Designing a minibinder against a bacterial zinc- or iron-chelating domain-containing protein

How do you satisfy the backbone of a β-strand, cover the greasy patch beside it and accommodate nearby charges of both signs, all with 68 residues? That is the problem posed by this site on a bacterial zinc- or iron-chelating domain-containing protein. None of these binders has been made or tested; the structures and binding effects are all computed.

The target sequence: MEGYRETDMCVRCGGKCCQLQPGHCLPSEFGSEEAVMDALNSGRYGVILLLDSDIRARVLRPHYKKRDQRVGCIFHQANGCELPWEDRPYGCRMLRPRERDGEHCKPEGISISEAARMWERSGYLPPMPYLGFE

The starting binder: MHLTIIVKVPDEKKARKALEILKKYIREGLLKFYGLVDVFIYYKDKNGKTVEIAMYANAKTIKIKVKN

The two are predicted to dock like this:
């Protein structure tokens, strides 16, 4: 399965990436509209619509840890992610760990914008009316 | 189901317009489909400080909070 395993640096960090925001999922992680609906009905996944600049991206990803703060991932536990690595969102697995203190972990692979196009092509997400505003 | 909408606009006038448009869409259809809809609108005030307008909607209520 594509992605990066946790390193000793990640263990010492305690999962700060999980404390910021959840990574995006890809449609292939679910494989069907039924699987997506099950995830949404579990209450732990949601559809995020980003409407800044020219990006009108719609993706599935885990909910925030606190609904009214939009910070952190609902799966974040004291020492990292609750999910087995194989069940983690694509965006979480494709974050390349830094090798040294002072460096930044690097997002790699399919961007959230490209994932949004994949989600639209999949047809797996619930319908969303057009939101025209300035 | 839970929909989150994030909007960034340059000023308060545009933020207030976006809020009214989204309120209308939420009442007219989004709540019936999603059940829970959150909106976070960000703008810069005259001093350059980021202001958040949050709207929390469910089947019974719509609550709006402003955070500086």

In the starting model, the binder's first strand pairs with the target strand from Val47 to Leu51. Its helices cover the target's largely hydrophobic loop from Pro126 to Phe133, and its other strands face a charged loop bearing Arg67, Asp68 and Arg70. Each round makes one mutation in the parent sequence, meaning the best design so far.

Round 1 is D38W, in the binder's second strand, where Asp38 forms a salt bridge with target Arg67. Engineered into the parent sequence, the mutation is predicted to preserve binding. Trp38 lies against target Arg67 and Asp68, so its broad ring may make up for the lost charge pair. Asp38 stays.

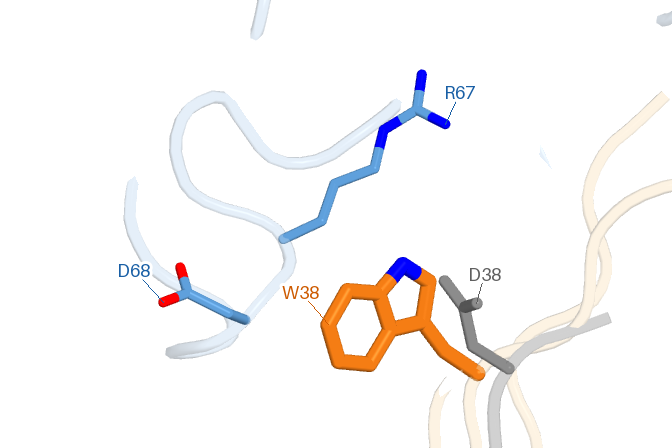
D38W, with the old side chain in gray, the new one in orange, and target Arg67 and Asp68 in blue. The close-ups each come from a single predicted structure, whose polar contacts are dashed; the discussion ignores those that don't recur across predictions.

Round 2, K8R, changes a first-strand lysine that pairs with target Asp52. Edited this way, the binder is expected to bind about as strongly. Arg8 loses the salt bridge but makes a backbone hydrogen bond to target Leu51, perhaps an even trade. The parent keeps Lys8.

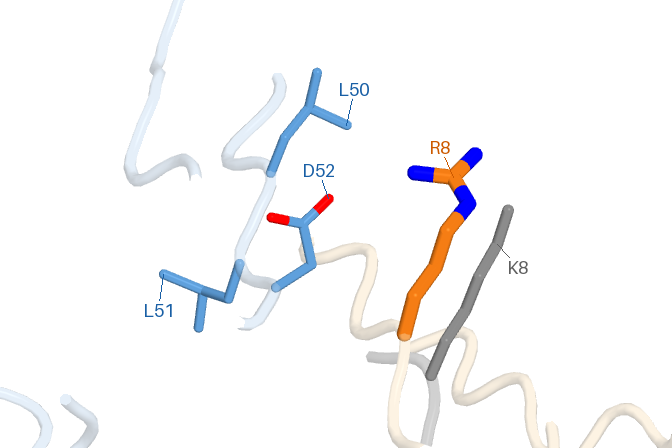
K8R beside target Leu50, Leu51 and Asp52.

Round 3 is I5F, at a first-strand isoleucine resting on target Leu49. Honestly, the mutant looks like a step backward in the prediction. It cannot be placed reliably on the target, so I can only guess that the ring is too bulky for the paired strands.

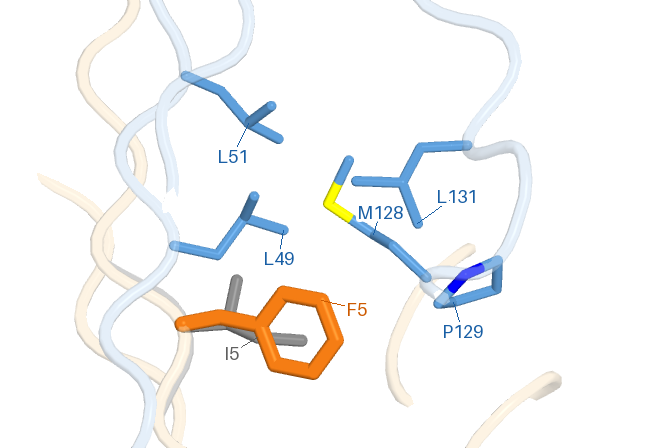
I5F with target Leu49, Leu51, Met128, Pro129 and Leu131.

Round 4, A57M, replaces a third-strand alanine that just grazes target Arg67. Introduced into the parent sequence, it produces a loss in predicted binding. The model settles on no trustworthy arrangement of the complex; possibly there is too little room for a long side chain.

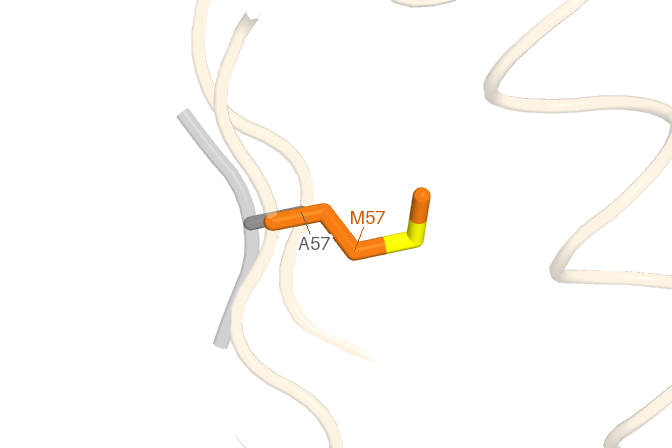
A57M, with no target residue near enough to draw.

Round 5 is N58D, at a third-strand asparagine with no consistent target contact. The variant shows a large gain in predicted affinity. Asp58 makes no consistent contact either. Elsewhere, binder Ile6 trades target Arg70 for Ile48, Leu31 replaces Leu30 against target Pro129, and Phe33 reaches target Met37. The binder may be seated better, though these shifts do not clearly explain so large an effect. N58D is carried forward.

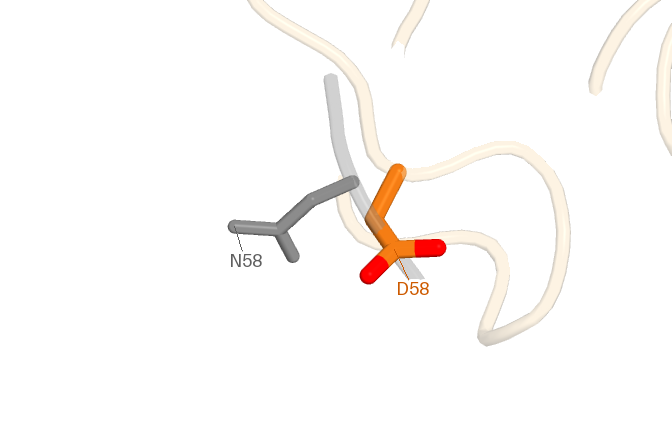
N58D, with no target residue within drawing range.

Round 6, K17R, alters a first-helix lysine that has no regular partner on the target. In this variant, the binder's modelled hold is essentially unchanged. Arg17 hydrogen-bonds to the backbone of target Glu134, but such a bond probably gains little in competition with water. Lys17 stays.

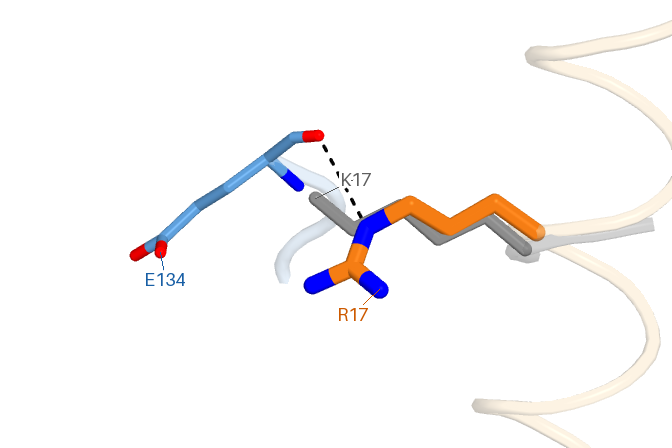
K17R and target Glu134.

Round 7 is A57Q. In the current parent, binder Ala57 has a backbone hydrogen bond to target Arg67. The mutation is predicted to loosen binding. That bond survives, but amid several shifts, binder His2 leaves target Arg67 and binder Glu52 loses its salt bridge to target Arg70. Taken with methionine, this suggests that position 57 needs to stay small.

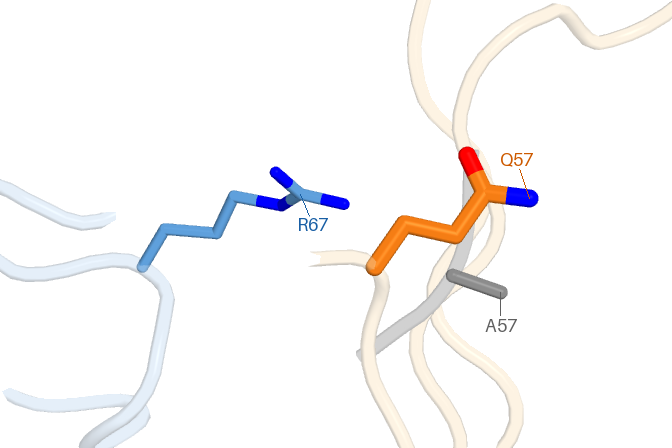
A57Q near target Arg67, with the old binder laid onto the new pose.

Round 8 is H2K. In the first strand, binder His2 pairs with the backbone of target Val47, hydrogen-bonds to target His63 and leans on both His63 and Arg67. With this mutation, the binder is expected to bind just as strongly. Lys2 keeps the backbone pairing and touches His63, although it loses the side-chain hydrogen bond and puts a positive charge near Arg67. The backbone may be what counts here. His2 is retained.

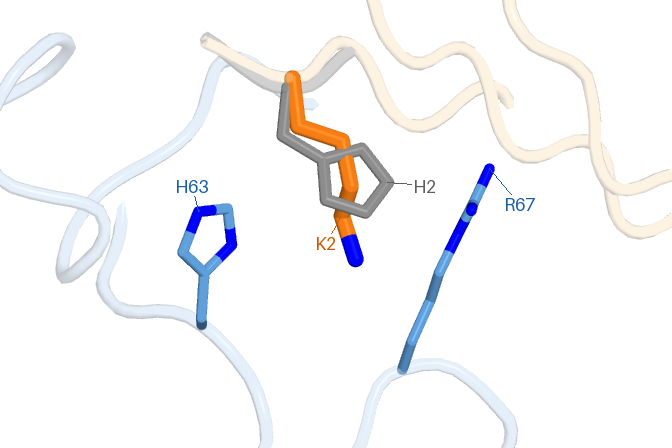
H2K with target His63 and Arg67.

Round 9, F33I, changes a second-helix phenylalanine lying against target Met37 and Pro126. This mutant looks like an improvement in predicted binding. Ile33 keeps only the Pro126 contact, so added contacts are not the explanation; a compact aliphatic group may simply fit better beside the proline ring. F33I joins N58D in the parent sequence.

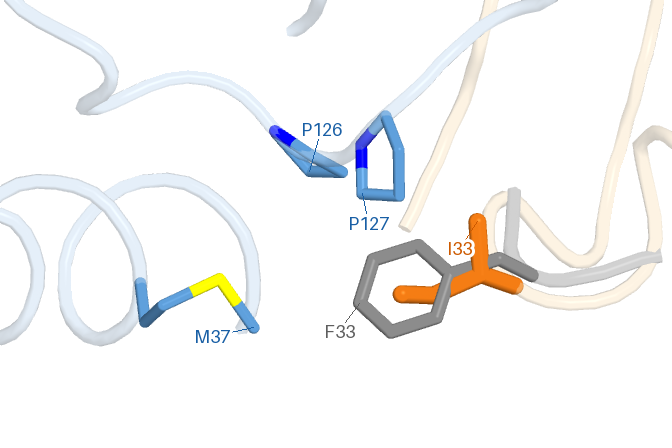
F33I with target Met37, Pro126 and Pro127.

Round 10, D38E, lengthens the binder aspartate that pairs with target Arg67. Introduced into the parent sequence, it produces a computed loss in binding. Glu38 only brushes target Arg67 and Asp68, and binder Leu36 and Ala57 also lose their contacts with Arg67. The charge is the same, so the extra methylene probably puts the carboxylate out of position.

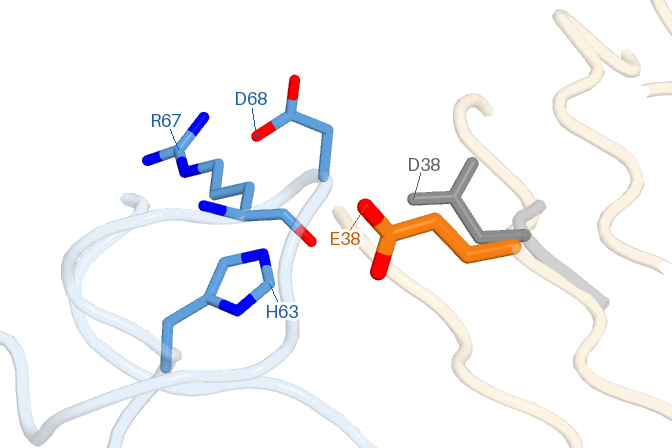
D38E with target His63, Arg67 and Asp68.

Round 11 is F40Y, at a second-strand ring that rests against target Arg70. Predicted affinity comes out level with the parent. Tyr40 makes the same contact, suggesting that the ring does the work and the hydroxyl adds little. Phe40 stays.

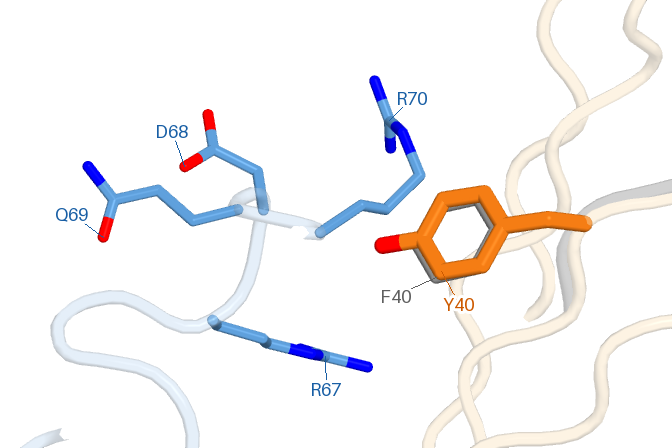
F40Y beside the target loop from Arg67 to Arg70.

Round 12, E12K, reverses the charge of a first-helix glutamate with no lasting target contact. In this variant, the binder's predicted hold is stronger. Lys12 has no lasting contact either, so the contacts offer no explanation. Longer-range attraction to acidic target residues, or an effect on the helix itself, is possible. E12K enters the parent sequence.

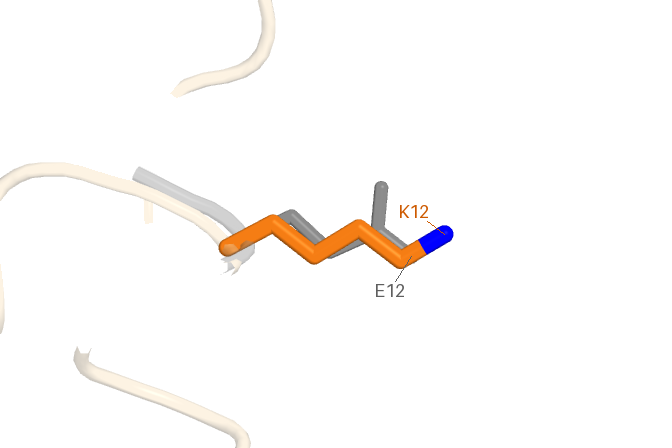
E12K, with no target residue close enough to show.

Round 13 is K8E. Binder Lys8 now touches target Asp52 and pairs with the backbone of target Leu51. Engineered into the parent sequence, the mutation sharply loosens predicted binding. The backbone bond remains, but Glu8 puts a negative charge beside Asp52, and binder Leu22 and Ile33 lose contacts with the hydrophobic loop. Repulsion is the likely cause, consistent with arginine being tolerated here.

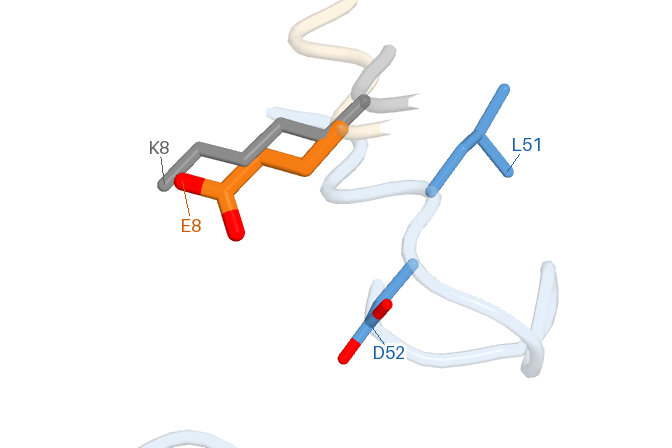
K8E with target Leu51 and Asp52.

Round 14, I33V, trims the binder isoleucine that sits on target Pro126. So edited, the binder is expected to bind about as well. Val33 still reaches the proline, supporting the idea that a compact branched side chain is enough. The parent keeps Ile33.

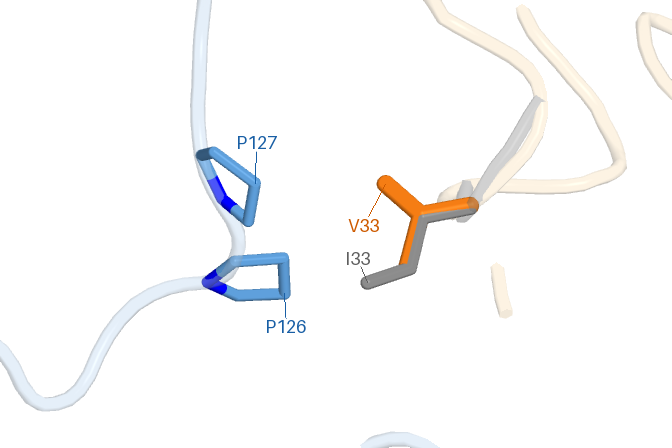
I33V with target Pro126 and Pro127.

Round 15 is K32P, at a second-helix lysine that does not steadily engage the target. Honestly, the prediction looks like a big step backward. Pro32 does not engage it either, and binder Tyr25 loses contact with target Pro129. Proline lacks an amide hydrogen and restricts the backbone, so it probably distorts the helix that presents binder Leu31, Ile33 and Tyr34.

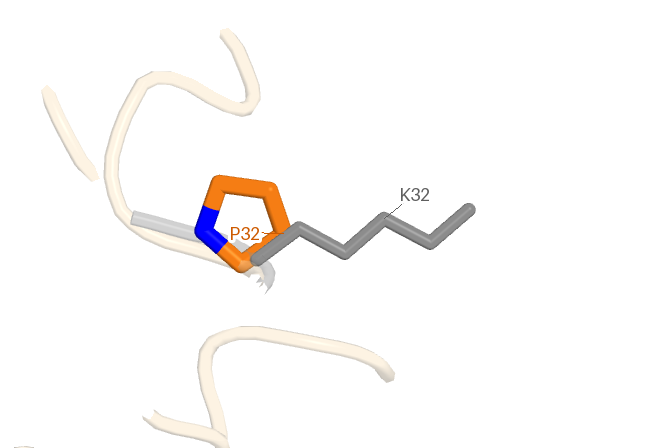
K32P, with no target residue near enough to appear.

Round 16, L3F, enlarges a first-strand leucine nestled against target Val47 and Met128. Introduced into the parent sequence, it produces a loss in modelled binding. Phe3 keeps both partners and adds target Leu49 and Arg58, but binder Tyr34 loses its hydrogen bond to Arg58, and binder Leu31 leaves target Pro129. The ring seems to win its contacts by crowding its neighbours.

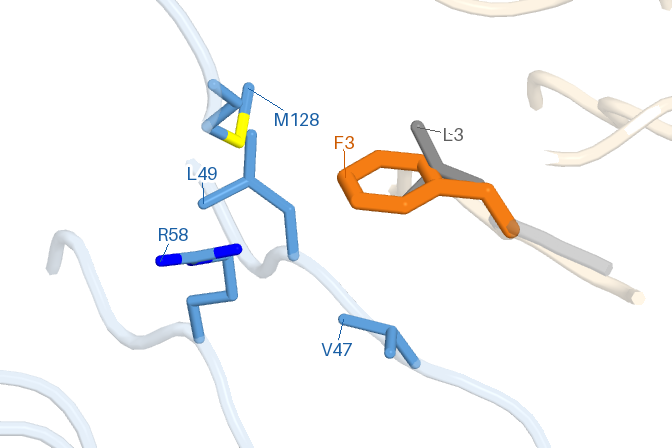
L3F with target Val47, Leu49, Arg58 and Met128.

Round 17 is D38F, again replacing the binder's salt-bridge partner for target Arg67. Predicted affinity falls. Phe38 touches Arg67 without pairing with its charge, and binder His2 and Leu36 lose contact with that arginine. Tryptophan may have compensated better because it also reached target Asp68, though it was tried in an earlier parent.

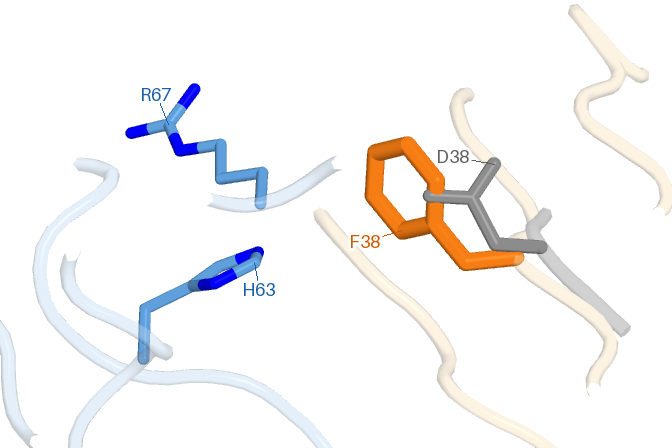
D38F with target His63 and Arg67.

The best design overall is E12K/F33I/N58D, with a confidently modelled interface and far better predicted binding than the start.

Its sequence: MHLTIIVKVPDKKKARKALEILKKYIREGLLKIYGLVDVFIYYKDKNGKTVEIAMYADAKTIKIKVKN

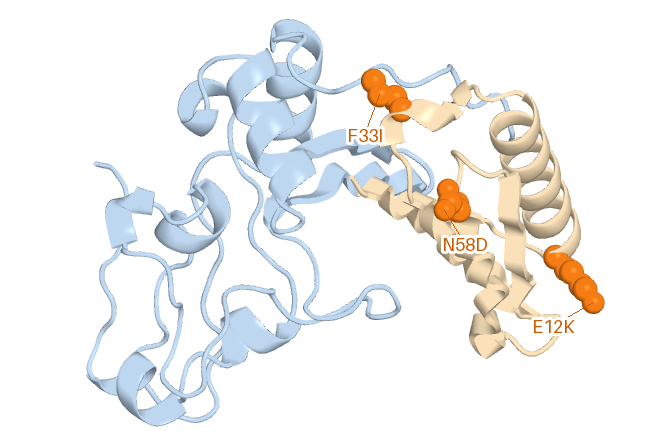
The final complex, with the target in pale blue, the binder in pale orange and the E12K/F33I/N58D side chains as orange spheres.

So what does this target want? The predictions favor a binder strand, positions 2 to 8, paired with target Val47 to Leu51, with aliphatic side chains at 3 and 5 and a positive one at 8, near target Asp52. Over the hydrophobic loop, the best model places binder Ile21, Leu22, Tyr25, Leu31 and Tyr34, with isoleucine or valine favored at 33. At the charged loop, the predictions favor aspartate at 38 and alanine at 57 for target Arg67, and accept phenylalanine or tyrosine at 40 against target Arg70. They also favor Asp58 and Lys12 on the binder, though neither steadily touches the target. They argue against phenylalanine at 3 or 5, long side chains at 57, glutamate or phenylalanine at 38 and, above all, an acid at 8 or proline at 32.